The starting design is a nanobody that sits across a helix, the neighbouring strands and a tryptophan-bearing loop of cystatin cpi-1 from Brugia malayi. All structures and outcomes here are computed predictions, not measurements.

Target: REIRLSRATYNEDDEEIQEVAEKAMEQVNDQTRYRNLYKLVRVISAQTQVVAGIKYYLTILAAPTTCRKGAVGMNPMKCTIDSSKPTKQFKIEVWSAPWQNTFKVTLT

Starting binder: QLQLVESGGGLVQAGGSLRLSCTASGSTEVMGWFRQGPGKEREFVAYISIRYDRTYYADSVKGRFTISRDNAKNTLYLQMNSLKSEDTAVYYCAAATSFFSSNSVWGKGTRVTVSS

Predicted structure:
């Protein structure tokens, strides 16, 4: 049997989880090839793990917006959702270690 | 400029207790304790998210160590009980002014030696 990782399950509405997911969208948009920015709709599931920092295992639902990529500092949460296009699920890992200046998103 | 000062290190017998303190010179949203034992890499011990009022512990210290904070004094504490020889290390306080900030600081460390 594999060594069980110590993970905590969080409510999708948890403030920390929401803010981490919103911040993570910057890198999700940077790492995908869509023309328009995607915006967080909701967190479907969240787990955390204590490592050299906190690793978040998130499944998120995001929607394309009418905002084009390439706008410096554009906040996807201020963009209007393009309701003519489908939402997408992303599974991501977020490693946050503020004391070593790390906030890294990996699409899985 | 944010500065951190640790105190409370010393010599203690196995099974004993020790309390470390870390005072921040300014506002912080995240504070934590790390340690580096002889010939080992620095490892995470415990962390408090002041922003979200949430604590996290390394598995090796769960049930023995307690992290806490005095908000009025900007002081982080680490209560260490049931100390073992493998807890011997230099203990470092670390903090960031914001949870998502890339700007963080470290203290100079305080030495804890656990004798058999």
């Amino acid at each position: 049997r594999e060594i069980r990782l110590s993970r905590a399950t969080y409510n999708e509405d948890d403030e920390e989880i929401q803010e981490v997911a919103e911040k993570a969208m910057e890198q999700v948009n940077d790492q995908t090839r869509y023309r328009n920015l995607y915006k967080l709709v909701r967190v479907i599931s969240a787990q955390t793990q204590v490592v050299a920092g906190i690793k978040y295992y998130l499944t998120i639902l995001a929607a394309p917006t009418t905002c084009r990529k390439g706008a410096v500092g554009m906040n996807p949460m201020k963009c209007t959702i393009d309701s003519s296009k489908p939402t997408k699920q992303f599974k991501i890992e977020v490693w946050s270690a503020p004391w070593q200046n790390t906030f890294k998103v990996t699409l899985t | 400029q944010l500065q951190l000062v640790e105190s409370g290190g010393g010599l203690v017998q196995a099974g004993g207790s020790l309390r470390l303190s870390c005072t921040a010179s300014g506002s912080t949203e995240v504070m934590g304790w790390f340690r580096q034992g002889p010939g080992k890499e620095r490892e995470f011990v415990a962390y408090i998210s002041i922003r979200y009022d949430r604590t996290y512990y390394a598995d090796s210290v769960k049930g023995r160590f307690t992290i806490s904070r005095d908000n009025a004094k900007n002081t982080l504490y680490l209560q260490m009980n049931s100390l073992k020889s493998e807890d011997t290390a230099v203990y470092y306080c670390a903090a960031a002014t914001s949870f998502f900030s890339s700007n963080s600081v470290w203290g100079k460390g305080t030495r804890v030696t656990v004798s058999s």

Numbering is sequential along each chain, without an antibody scheme. Binder R51, Y52, R54 and Y56 meet an acidic patch formed by target D14, E15, E16 and E19, while binder F100 lies against the helix. Binder V30, F34, Y47, S104 and W106 surround target W99. Each step mutates the baseline, meaning the best binder so far.

## Step 1: Position 103

For N103→D, the predicted verdict is neutral. A backbone hydrogen bond to target N101 fades to a glancing contact, which suggests that it contributes little. The baseline stays.

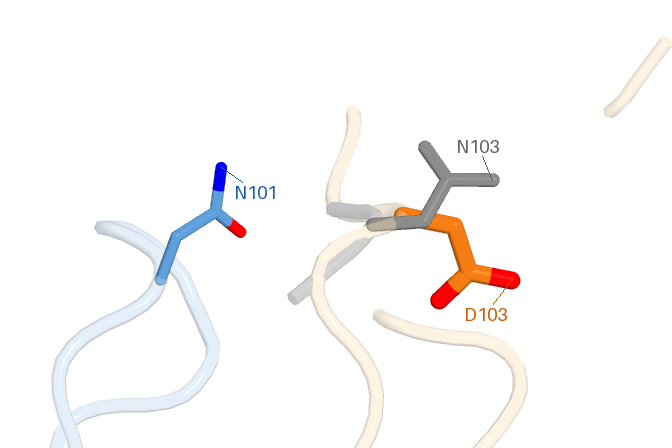
N103→D near target N101, with the old side chain gray, the new one orange and target residues blue. Throughout, dashed lines are the polar contacts of just the one model drawn; the text goes by what most predictions agree on, which may be fewer bonds.

## Step 2: Positions 30, 98 and 104

V30→A/S98→G/S104→Y yields a binder predicted to grip about as firmly as the baseline, so it is set aside. Alanine gives up valine's packing on target P98 and W99. Binder Y104 covers both, though without serine's hydrogen bond to the loop backbone, so the changes may offset each other.

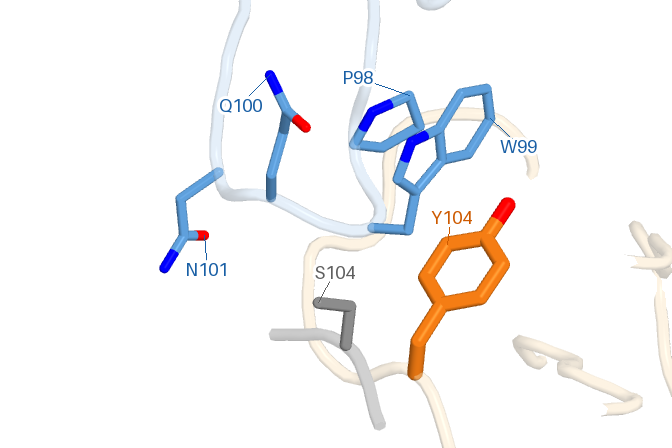
S104→Y with target P98, W99, Q100 and N101.

## Step 3: Position 56

Variant Y56→R shows a slight gain in predicted affinity and becomes the baseline. Arginine still rests on target V50 and I54, replaces the hydrogen bond to target E16 with a salt bridge, and hydrogen-bonds to target Y10. Its long stem and charged tip seem to suit this border between nonpolar and acidic surface.

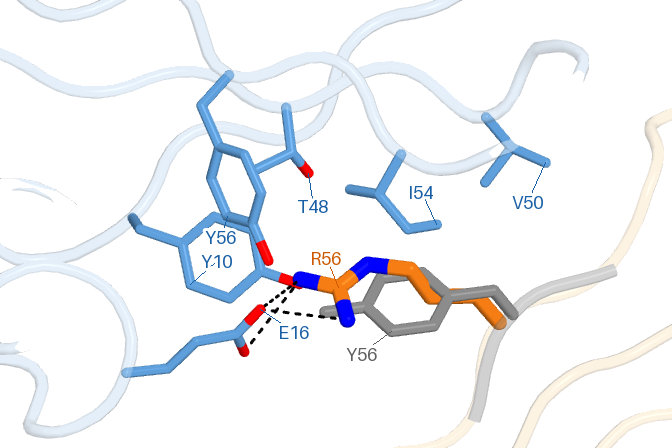
Y56→R with target Y10, E16, V50 and I54.

## Step 4: Positions 30, 56 and 104

Introducing V30→G/R56→Y/S104→Y lowers predicted binding, and the baseline holds. Position 56 loses its salt bridge to target E16 and its bond to target Y10. Glycine lets go of target P98 and W99, although binder Y104 lies against them. The reversion probably contributes, but no mutation is isolated here.

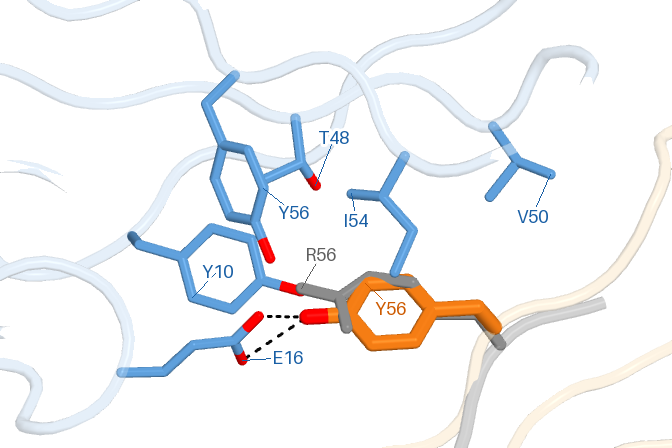
R56→Y with target Y10, E16, V50 and I54.

## Step 5: Positions 54, 56 and 104

For R54→T/R56→K/S104→V, the predicted verdict is a large loss. The variant cannot be placed reliably on the target, so its contacts are unknown. Threonine cannot reproduce binder R54's salt bridges to target D14 and E16, a plausible cause, but the other mutations may matter too.

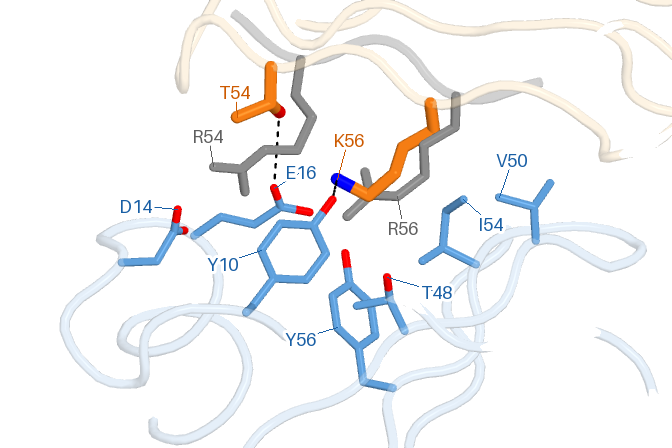
R54→T/R56→K with target Y10, D14, E16, V50 and I54.

## Step 6: Position 52

Y52→N yields a binder expected to hold far less firmly than the baseline. Tyrosine lies across target E15, E16 and E19 and hydrogen-bonds to the last, whereas asparagine only grazes target E16. It is probably too short to cover this part of the helix.

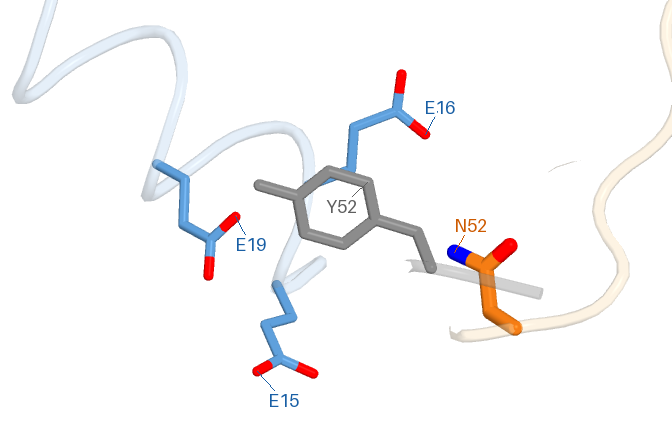
Y52→N with target E15, E16 and E19.

## Step 7: Position 102

Variant S102→Y shows essentially no change in computed affinity and is not kept. The backbone hydrogen bond to target N101 survives, and the ring finds no new packing.

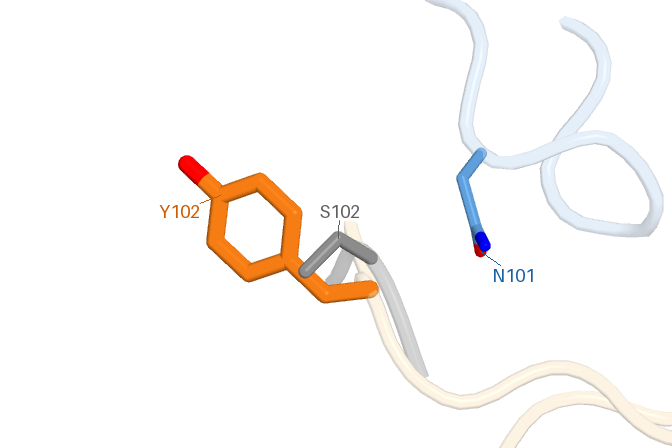
S102→Y beside target N101.

## Step 8: Positions 51, 56 and 104

Introducing R51→N/R56→Y/S104→Y leaves predicted binding about level, and the baseline stays. Positions 51 and 56 lose their salt bridges to target E19 and E16, respectively. New contacts may compensate: binder Y56 reaches target T48, binder Y104 reaches target P98, and binder D59 and K62 gain hydrogen bonds to target S6.

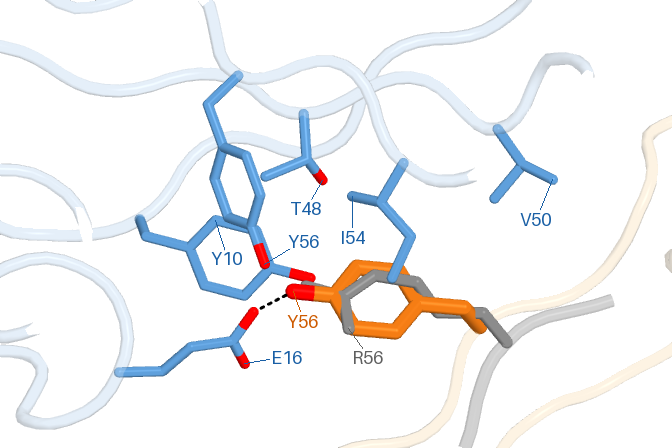
R56→Y with target Y10, E16, T48, V50 and I54.

## Step 9: Position 47

For Y47→M, the predicted verdict is a slight gain, so M47 joins R56 in the baseline. Methionine touches target I54 and W99 just as tyrosine does. Binder A94 picks up target W99, while binder A96 leaves target P98. A flexible side chain may let the loop settle differently, but the contacts give no clear reason.

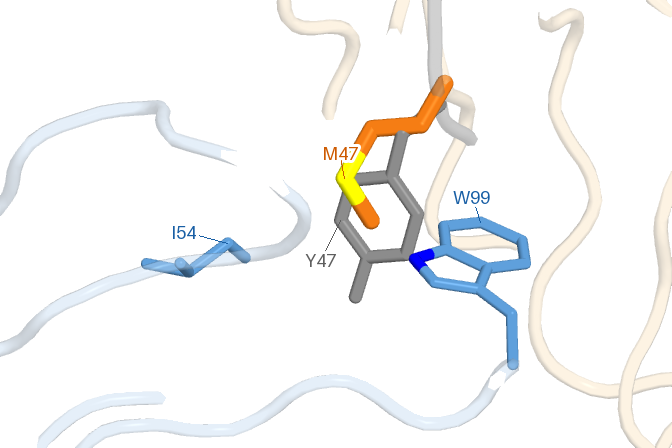
Y47→M with target I54 and W99.

## Step 10: Positions 98, 102 and 104

S98→G/S102→Y/S104→Y yields a binder modelled to hold about as tightly as the baseline, and is not carried forward. Both tyrosines trade hydrogen bonding for packing, position 102 at target N101 and position 104 at target P98 and W99. Binder V30 comes off that loop, and binder M47 off target I54.

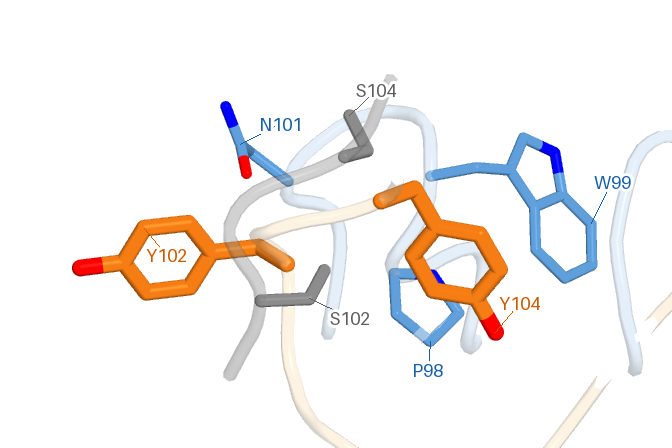
S102→Y/S104→Y with target P98, W99 and N101.

## Step 11: Position 52

Variant Y52→K shows a large loss in predicted affinity. Lysine still contacts target E15 and E16 and even forms a salt bridge with target E19, though binder F100 loses target V20. Together with the asparagine result, this suggests that the site favors tyrosine's broad ring and hydroxyl, and that complementary charge is no substitute.

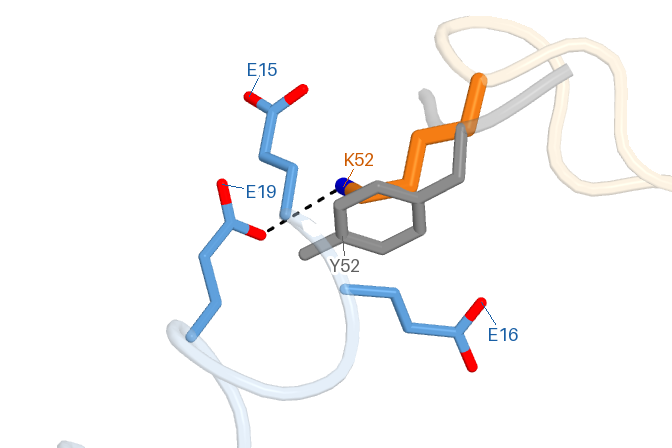
Y52→K with target E15, E16 and E19.

## Step 12: Positions 102, 103 and 104

Introducing S102→Y/N103→D/S104→Y is expected to leave binding much as it is, so the baseline stands. Binder Y102 spreads over target P98, N101 and F103, and binder Y104 over target P98 and W99. Losing the serines' hydrogen bonds and the loop contacts of binder V30 and A94 may cancel that extra packing.

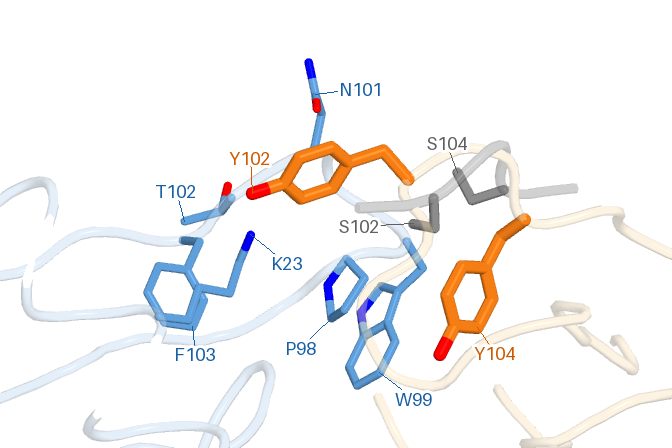
S102→Y/S104→Y with target P98, W99, N101 and F103.

## Step 13: Positions 47, 56 and 104

For M47→Y/R56→Y/S104→W, the computed verdict is neutral, and nothing is kept. The reversions undo both slight gains and remove position 56's salt bridge to target E16. Tryptophan rests on target P98 and W99 and may make up the difference, although its effect is not isolated.

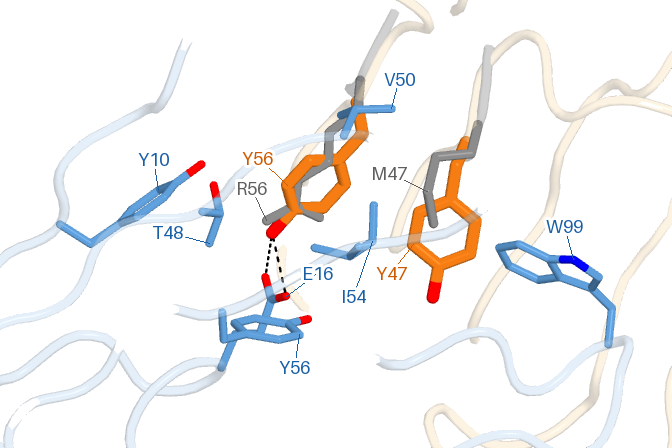
M47→Y/R56→Y with target Y10, E16, V50, I54 and W99.

## Step 14: Positions 29, 56 and 103

E29→D/R56→Y/N103→D yields a binder predicted to grip less firmly than the baseline. Before and after, position 29 makes no lasting contact and position 103 only brushes target N101. Losing arginine's links to target Y10 and E16 is the most visible explanation, though other combinations tolerate that reversion.

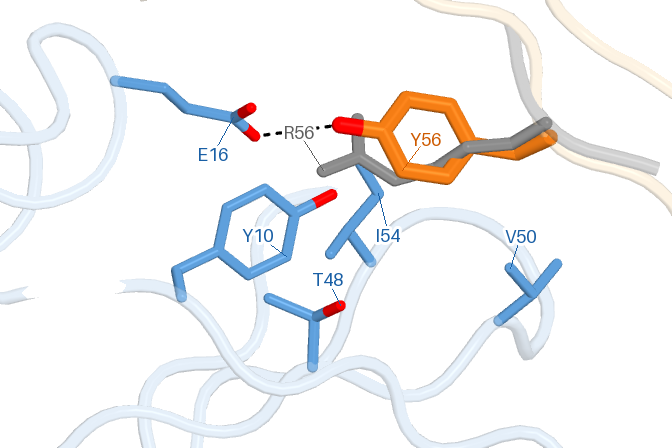
R56→Y with target Y10, E16, T48, V50 and I54.

## Step 15: Position 102

Variant S102→Y, now on the M47 baseline, again shows little change in predicted affinity and is not adopted. Tyrosine stays on target N101 through packing and a backbone hydrogen bond. A new salt bridge from binder D59 to target R1 brings no evident net benefit.

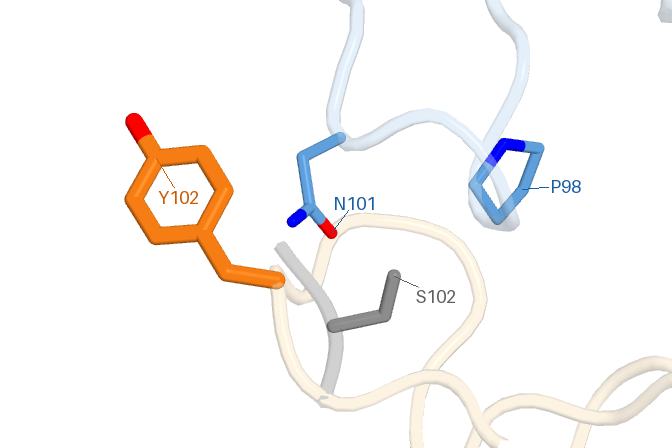
S102→Y with target P98 and N101.

## Step 16: Positions 47, 98 and 104

Introducing M47→Y/S98→G/S104→Y raises predicted binding and sets a new baseline. Binder Y104 covers target P98 and W99, while binder positions 30, 47, 94 and 98 lose touch with that loop. Binder Y47 keeps target I54. The neutral step 10 also contains S98→G/S104→Y, so the gain seems to depend on the combination, in a way the contacts do not explain.

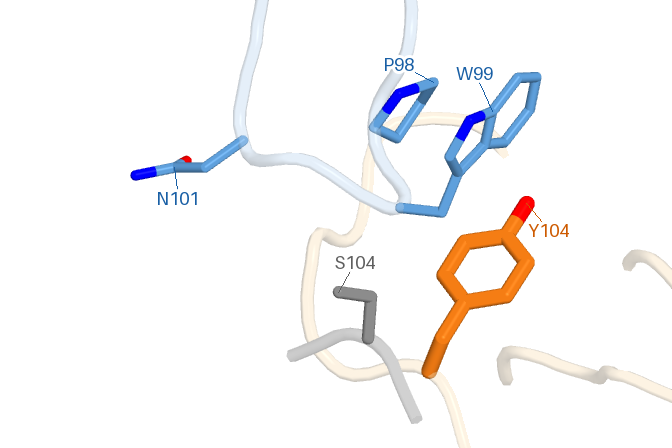
S104→Y with target P98, W99 and N101.

## The resulting design

The best design comes from step 16 and carries Y56→R/S98→G/S104→Y, with position 47 back at tyrosine. Its predicted binding is far better than that of the starting design, and confidence in the modelled interface is moderate.

Final binder: QLQLVESGGGLVQAGGSLRLSCTASGSTEVMGWFRQGPGKEREFVAYISIRYDRTRYADSVKGRFTISRDNAKNTLYLQMNSLKSEDTAVYYCAAATGFFSSNYVWGKGTRVTVSS

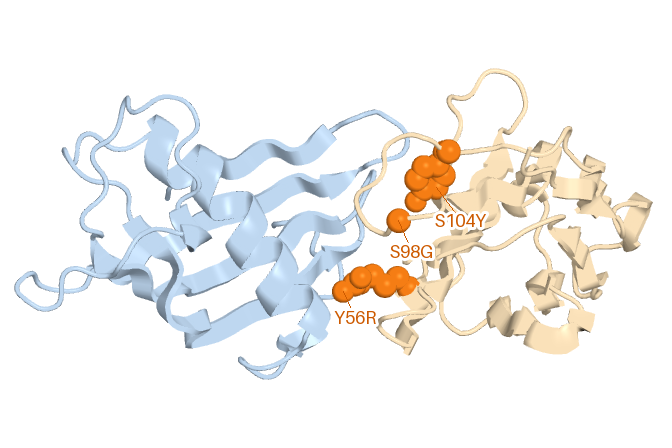
The final complex, with the target pale blue, the binder pale orange and side chains that differ from the start as orange spheres.

## What this target wants

At the acidic patch, the predictions favor a tyrosine at binder position 52 among arginines. Binder R54 pairs with target D14 and E16, though it is never changed alone. Binder R56 offers a slight edge, probably by combining charge with packing on target V50 and I54. Binder R51 also pairs with the patch but is replaceable in one combination.

Elsewhere the modelled interface relies on aromatic side chains: binder F100 on the helix, and binder F34, F44, Y104 and W106 around target W99. Binder Y104 is favored in company with Y47 and G98, with no net gain in its other combinations. Position 47 accepts tyrosine or methionine, position 102 serine or tyrosine, and position 103 asparagine or aspartate.

The predictions argue most strongly against replacing binder Y52 with a short polar or a positively charged side chain, and against the combination R54→T/R56→K/S104→V.